Single-residue edits to a nanobody designed against an acyl-CoA thioesterase

The target is an acyl-CoA thioesterase from Alphaproteobacteria. The site combines a helical surface, where charged and nonpolar side chains alternate, with neighbouring, largely hydrophobic strands.

Target sequence: MSEAPVAQFWFAATALPEHIDELGHVNNKVYVAWAEEAGVRHWRAFATPAEQAQYVWVAARFEMDFLRETKLGETLRVETWLGELRGAHFDRHVRILGADGKERARAKTTWALLDAVKRRPARVPIELAERFARTVC

Starting nanobody (VHH) sequence: QVQLQESGGGLVQSGGSLRLSCAASRNLFSLSETGWYRQAPGNQRELVASIFLVGSKEYVDSVKGRFTISRDIAENTVYLQMNSLNPEDTAVYYCKGSRFSLFSFGGYWGKGTQVTVSS

Here is the predicted structure of the unmutated complex.
């Protein structure tokens, strides 16, 4: 039974010539970059300018499964949603779907919030966490 | 540390075009995202367009169809082609490079270049 949550944010991507390795498929490093992009774009879309100036995110842990190949010119949907929040940390989930609806890759990251000025961990403000939890693309 | 140098600003008539350049002091692949922001007097600095490491592009709605971001990896340069300019595009344009990798973060700004669109 599929239980995957509805994406809180998504964007479209295209497999470009510079993404393709000598075997004719998207290089695995590209999926990692798309997963990072999802977090950045989600943050930018819903954090206020003040929050973006005050806080930065860093990954403490990154896990990715590479499930299916992607060929030149294919379009992809990169979806993300937030998981468990634990003080200054939360999980971010990413799935990368082809036009056929099948997963090309799947990731889970653990992100830490840092105070950009003090350069140390910051507790995620409750108002920010609630806003992130409500966002849909 | 990355240094960014903008060029290509200036005065142009409404309906005209300009091309901004942002030369980076280091390989563009050391940055997760490079982009253009602008700030008109009295306003917040706003994203105009950006290009991510893997080539994904983002534009603010007001410039879609008129502005194009691109890059030349060999020259470590990001460009903003601005067509069909109108006076509301008048602002100081800043290049920003961002690094948000698994183990580091940081952002770098250029000094800005003035774009003025006359009616």
């Amino acid at each position: 039974m599929s239980e995957a949550p509805v994406a809180q944010f998504w964007f479209a991507a295209t497999a470009l010539p510079e993404h393709i390795d000598e075997l004719g498929h998207v290089n695995n490093k590209v999926y990692v970059a798309w997963a990072e992009e999802a977090g950045v774009r989600h943050w930018r879309a819903f954090a206020t300018p003040a929050e973006q100036a005050q806080y930065v995110w860093v990954a403490a842990r990154f896990e990715m499964d590479f499930l299916r190949e992607t060929k030149l010119g294919e379009t992809l949907r990169v979806e993300t949603w937030l998981g468990e929040l634990r003080g200054a940390h939360f999980d971010r989930h990413v799935r990368i779907l082809g036009a056929d609806g099948k997963e090309r890759a799947r990731a889970k990251t653990t992100w830490a919030l840092l105070d950009a000025v003090k350069r140390r961990p910051a507790r995620v403000p409750i108002e920010l966490a609630e806003r992130f939890a409500r966002t849909v693309c | 540390q990355v240094q960014l140098q903008e060029s290509g600003g200036g005065l142009v008539q409404s309906g005209g075009s300009l091309r901004l350049s942002c030369a980076a002091s280091r390989n563009l692949f050391s940055l997760s995202e490079t982009g253009w922001y602008r700030q008109a007097p009295g306003n917040q600095r706003e994203l105009v367009a950006s290009i991510f490491l893997v080539g994904s592009k983002e534009y603010v709605d007001s410039v879609k169809g008129r502005f194009t971001i691109s890059r030349d990896i060999a020259e470590n340069t990001v460009y903003l082609q601005m067509n069909s300019l109108n006076p509301e595009d008048t602002a100081v344009y800043y290049c920003k490079g961002s690094r948000f990798s698994l183990f580091s973060f940081g952002g770098y700004w250029g000094k800005g270049t003035q774009v003025t669109v006359s009616s």

All structures and binding outcomes here are computed predictions, not measurements. Residues are numbered sequentially along each chain, not by an antibody scheme, and edits always refer to the binder.

The starting nanobody is the initial running best. The first design makes F52V in CDR2, where the phenylalanine rests against target E37, V40 and R41. Predicted affinity falls, and no reliable binding pose emerges. Valine may be too short to cover this stretch of helix.

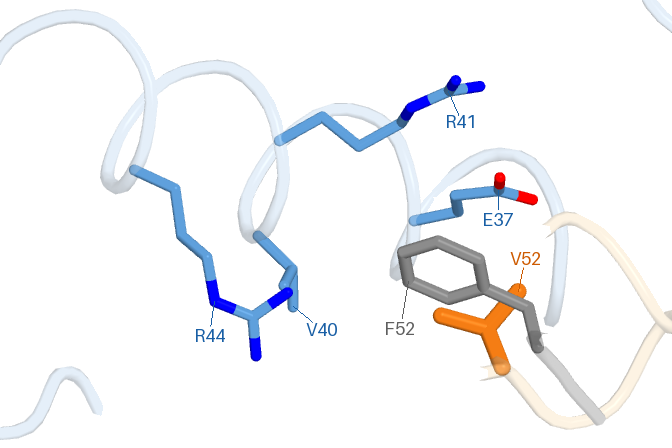
Close-up of F52V, with the old side chain gray, the new one orange and target E37, V40, R41 and R44 blue. Here and below, any dashes link polar atoms that lie close in one sampled model; some don't hold up in repeat predictions, and the text doesn't count them.

F52E replaces the same ring with a carboxylate, near both target E37 and R41. The design ranks worse and cannot be placed with confidence. Any attraction to the arginine is probably outweighed by lost packing or repulsion from the target glutamate.

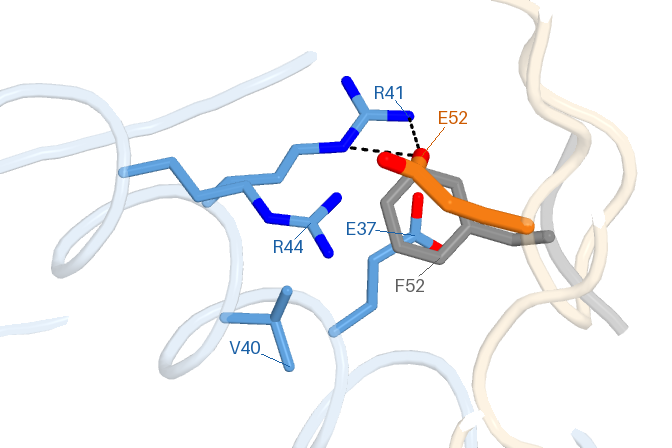
F52E beside target E37, V40, R41 and R44.

In CDR3, F105E changes a ring that lies on target V56, V58 and L114. This is a poorer predicted binder, with an uncertain pose. A charge is likely costly against so nonpolar a patch.

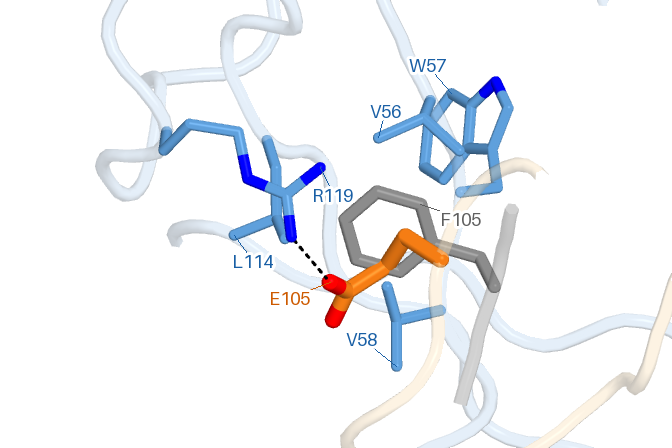
F105E with target V56, W57, V58, L114 and R119.

F52P puts proline in place of the ring covering target E37, V40 and R41. The design ranks worse, and its docking is unresolved. Proline offers less surface and lacks a backbone NH, so it may also disturb CDR2.

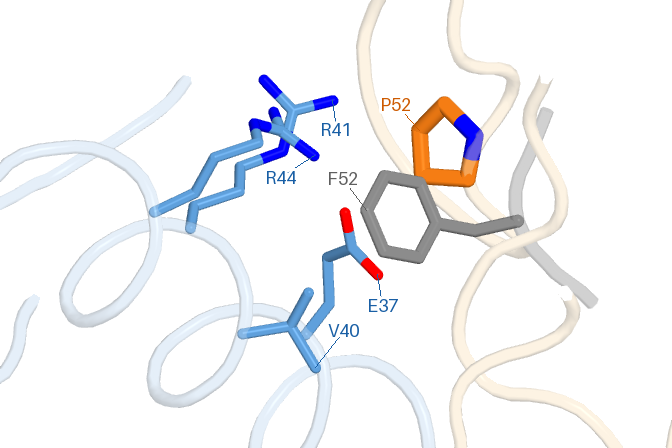
F52P near target E37, V40, R41 and R44.

S56A removes a CDR2 hydroxyl that hydrogen-bonds to target E37. Predicted affinity falls, leaving no dependable pose. Because little else distinguishes serine from alanine, the hydrogen bond probably matters.

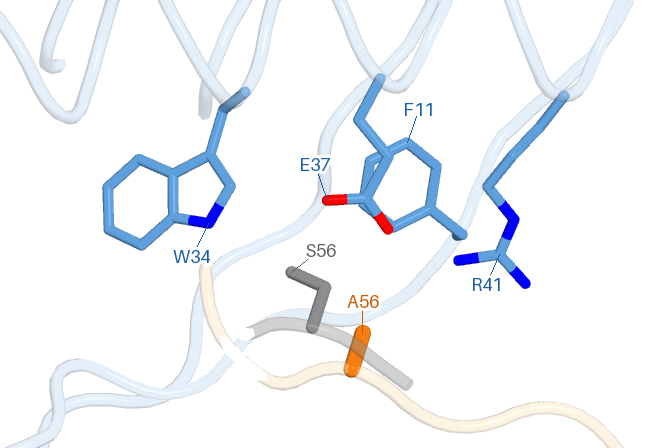
S56A with target F11, W34, E37 and R41.

F52L offers a branched aliphatic side chain where the ring meets target E37, V40 and R41. The result is a poorer predicted binder with no settled orientation. Hydrophobicity alone seems insufficient here.

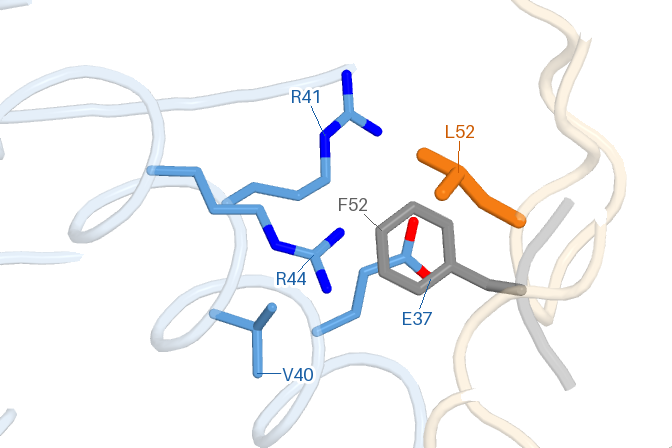
F52L alongside target E37, V40, R41 and R44.

F52M exchanges the ring on those same target residues for a long, flexible, nonpolar chain. It ranks worse, again without a trustworthy pose. Methionine approaches phenylalanine in size, which suggests that the flat, rigid shape of the ring counts.

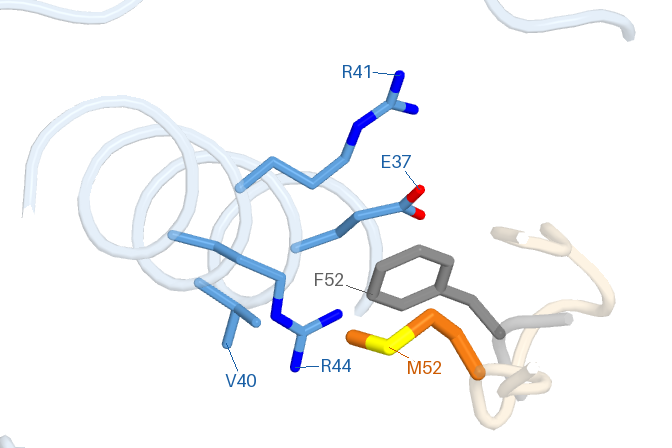
F52M with target E37, V40, R41 and R44.

With F52T, a small polar residue replaces the ring against target E37, V40 and R41. Predicted affinity falls, and the complex is poorly defined. Like the similarly shaped valine, threonine probably leaves the helix surface uncovered.

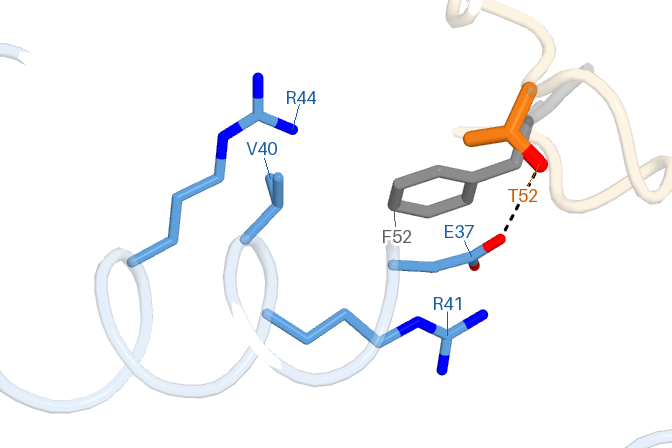
F52T next to target E37, V40, R41 and R44.

F105G deletes the CDR3 side chain that contacts target V56, V58 and L114. The design is a better predicted binder and becomes the running best. G105 has no persistent target contact, and binder F100 no longer touches target V40, so these contact changes do not explain the gain. Glycine may let the loop settle in a way that neither phenylalanine nor glutamate permits.

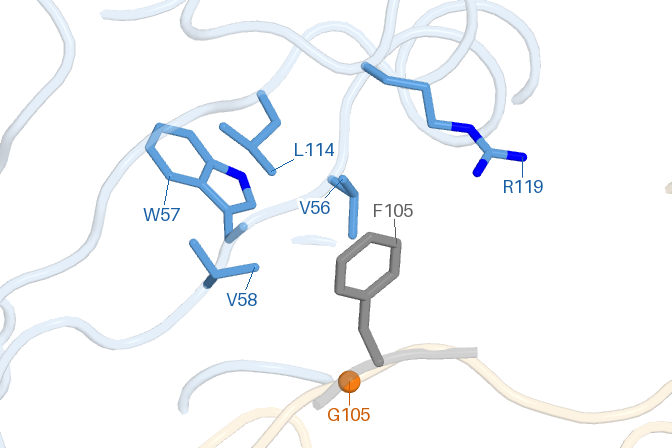
F105G with target V56, W57, V58, L114 and R119.

On that background, S101G trims a CDR3 residue whose backbone hydrogen-bonds to target E36. Predicted affinity rises sharply, making F105G+S101G the running best. G101 keeps that bond and adds a main-chain hydrogen bond with target A59. Farther along, binder S104 now leans on target W43, and binder G105 pairs with the backbone of target Q52. Glycine's small size and wide range of backbone angles probably let the loop lie close along the target strand.

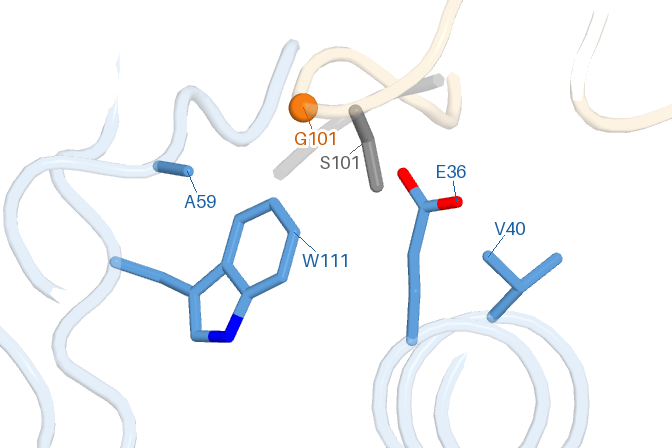
S101G among target E36, V40, A59 and W111.

R99G removes a CDR3 arginine that only grazes target E36. The design ranks far worse. G99 is just as marginal a contact, while binder framework residue Q44 loses its packing against target P49. These small changes hardly account for the drop; arginine may support the loop's shape or complement nearby negative charge.

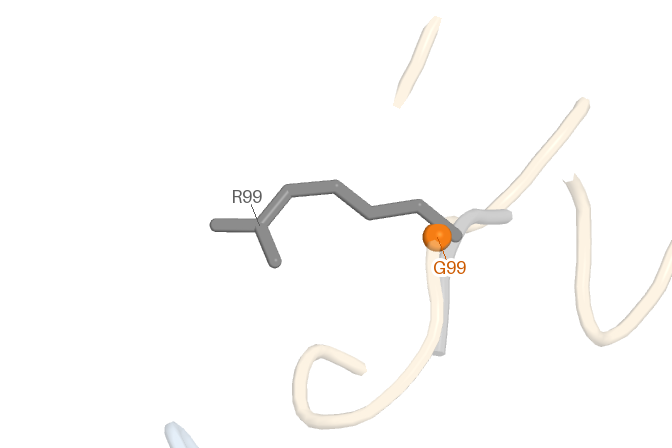
R99G, with no target residue close enough to draw.

R99K swaps the same arginine, in glancing contact with target E36, for lysine. Predicted affinity is essentially unchanged, and the running best keeps R99. Lysine likewise only brushes that glutamate. Set beside the glycine result, this suggests that a long, positive side chain is useful, although length and charge are not separated.

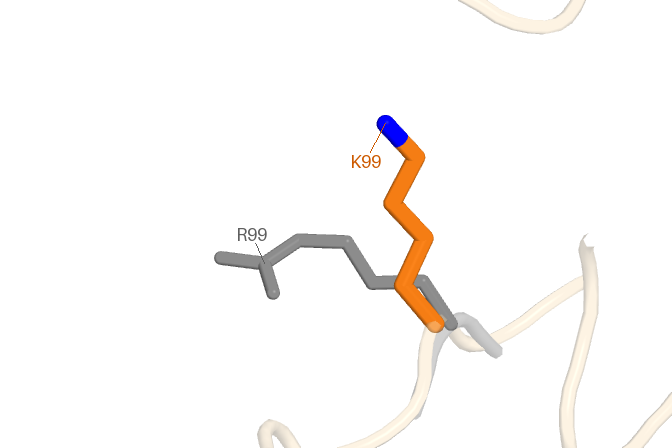
R99K, with no target residue within drawing range.

F103R alters a CDR3 residue whose ring nestles among target G39, V40, W43, W57 and W111, and whose backbone pairs with that of target W57. This is a far poorer predicted binder. The pose shifts, and R103 merely skims target V58 and A59. Binder G101 loses its bond to target E36, and binder Q44 and L102 leave target P49 and V56, respectively. The hydrophobic pocket probably cannot accept a charge, depriving the loop of its anchor.

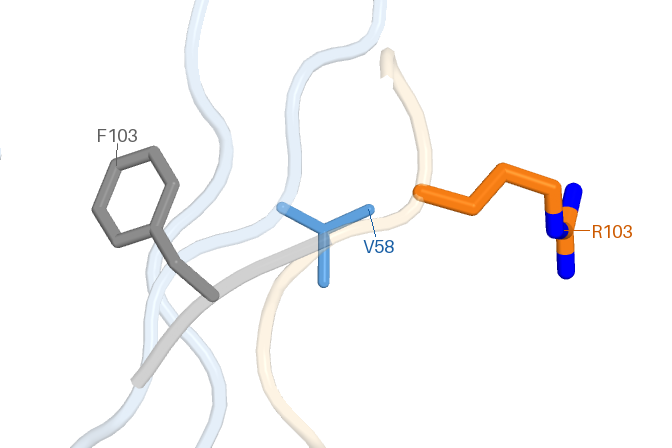
F103R near target V58, with the old binder laid onto the new pose.

Back in CDR2, F52R puts a positive charge where the ring contacts target E37, V40 and R41. Predicted affinity falls steeply. R52 forms salt bridges with target E36 and E37 and lies against the latter, but the nanobody moves. Binder F29 reaches target N27, K29 and V30, while binder E33 and L47 lose target R44 and binder Q44 loses target P49. The new salt bridges apparently come at the expense of a more favorable overall arrangement.

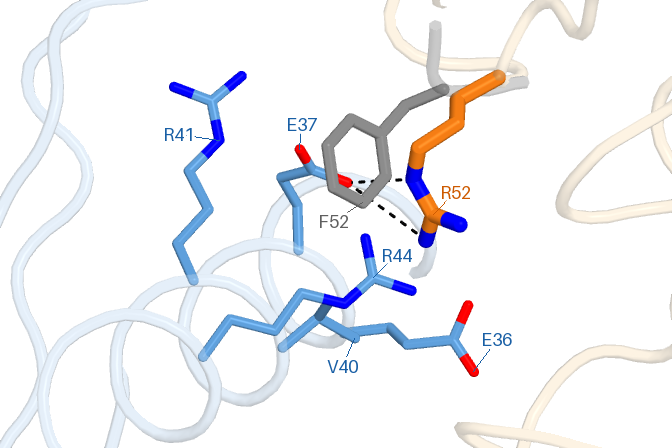
F52R with target E36, E37, V40, R41 and R44.

S56N substitutes an amide for the hydroxyl bonded to target E37. The design ranks about level with the running best, which retains serine. N56 preserves the hydrogen bond and also rests against that glutamate. Given the alanine result, a hydrogen-bond donor seems to be what this position needs.

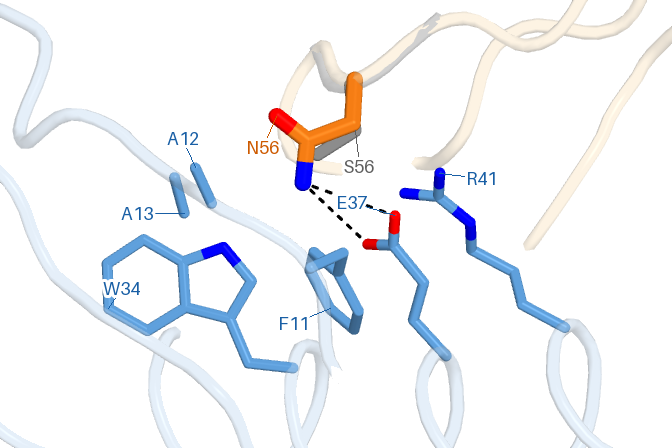
S56N with target F11, A12, A13, W34, E37 and R41.

In CDR1, E33W replaces a glutamate that forms a salt bridge with target R44. The design is a poorer predicted binder. W33 makes only faint contact with target V40 and R44. Binder S50 gains a hydrogen bond to target R44, and binder E58 a salt bridge with target R41, but these appear not to repay the lost charge pair.

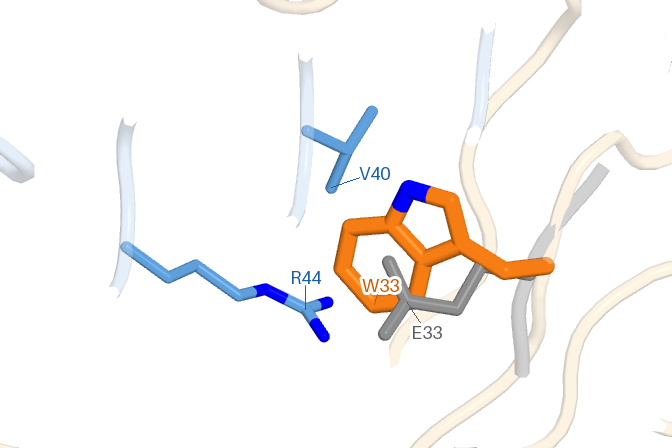
E33W beside target V40 and R44.

F100Y adds a hydroxyl to a CDR3 ring that sits against target V32, E36 and F62. Predicted affinity falls. Y100 has only slight contact with target A33 and E36, perhaps because the hydroxyl cannot be accommodated without displacing the ring.

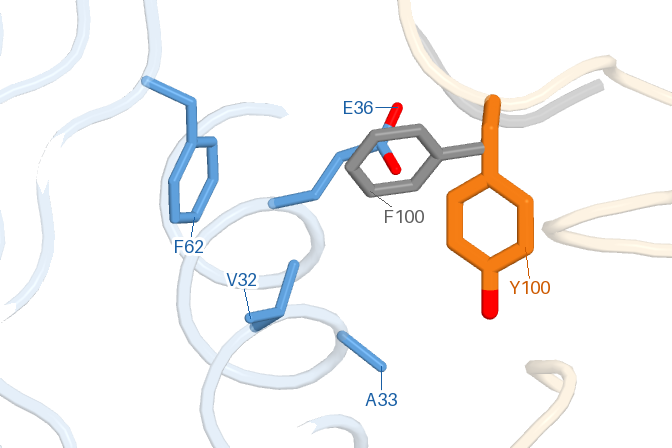
F100Y with target V32, A33, E36 and F62.

L53Y changes a CDR2 leucine that has no consistent contact with the target. The design ranks better and becomes the running best. Y53 settles against target A33, although binder Q44, V54 and F100 lose their packing with target P49, V30 and E36, respectively. The larger ring plausibly reaches helix surface that leucine leaves open.

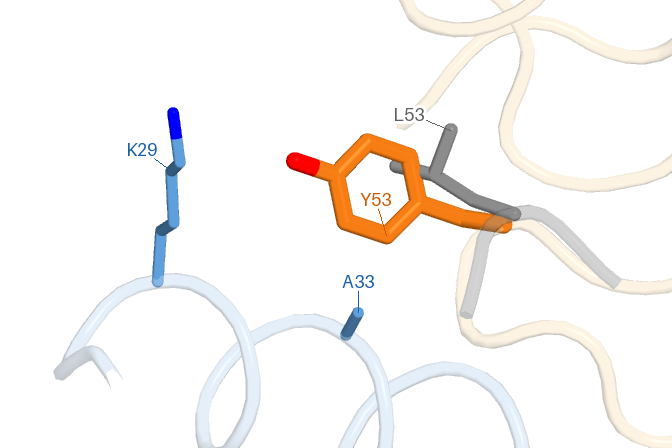
L53Y near target K29 and A33.

The best design overall is L53Y+S101G+F105G. It is a far better predicted binder than the starting nanobody, and its interface is modelled with confidence.

Final sequence: QVQLQESGGGLVQSGGSLRLSCAASRNLFSLSETGWYRQAPGNQRELVASIFYVGSKEYVDSVKGRFTISRDIAENTVYLQMNSLNPEDTAVYYCKGSRFGLFSGGGYWGKGTQVTVSS

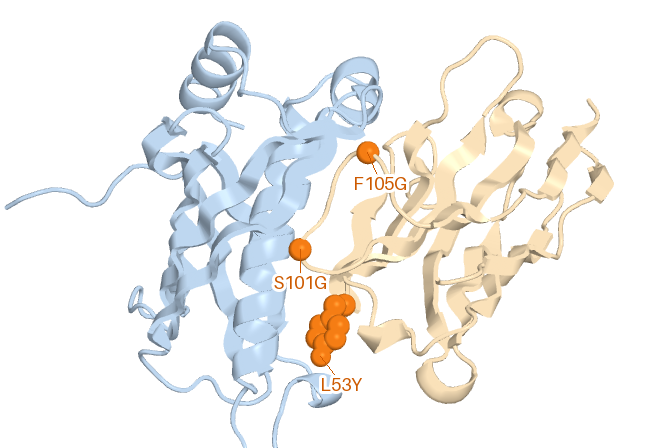
The whole final complex, with the target pale blue, the binder pale orange and side chains that differ from the start as orange spheres.

The predictions favor a CDR3 that combines a hydrophobic anchor with backbone hydrogen bonds. Binder F103 fills the pocket formed by target G39, V40, W43, W57 and W111, while binder L102 covers target V56 and V58. Glycine is preferred at binder positions 101 and 105, the former pairing with the main chain of target A59 and the latter with that of target Q52 and Y55. Between them, binder S104 hydrogen-bonds to target W43, Q52 and Y55. Binder position 100 does better with phenylalanine than tyrosine, and position 99 with arginine or lysine than glycine.

On the helical surface, the favored binder has phenylalanine at 52, tyrosine at 53 and a small hydrogen-bond donor at 56 for target E37. It keeps E33, which joins binder E58 in pairing with target R44, and V54, which contacts target H19 and W34. The predictions argue against replacing binder F52, even with another hydrophobic residue, against putting arginine at 103 or glutamate at 105 next to nonpolar target surface, and against trading the salt bridge at 33 for bulk.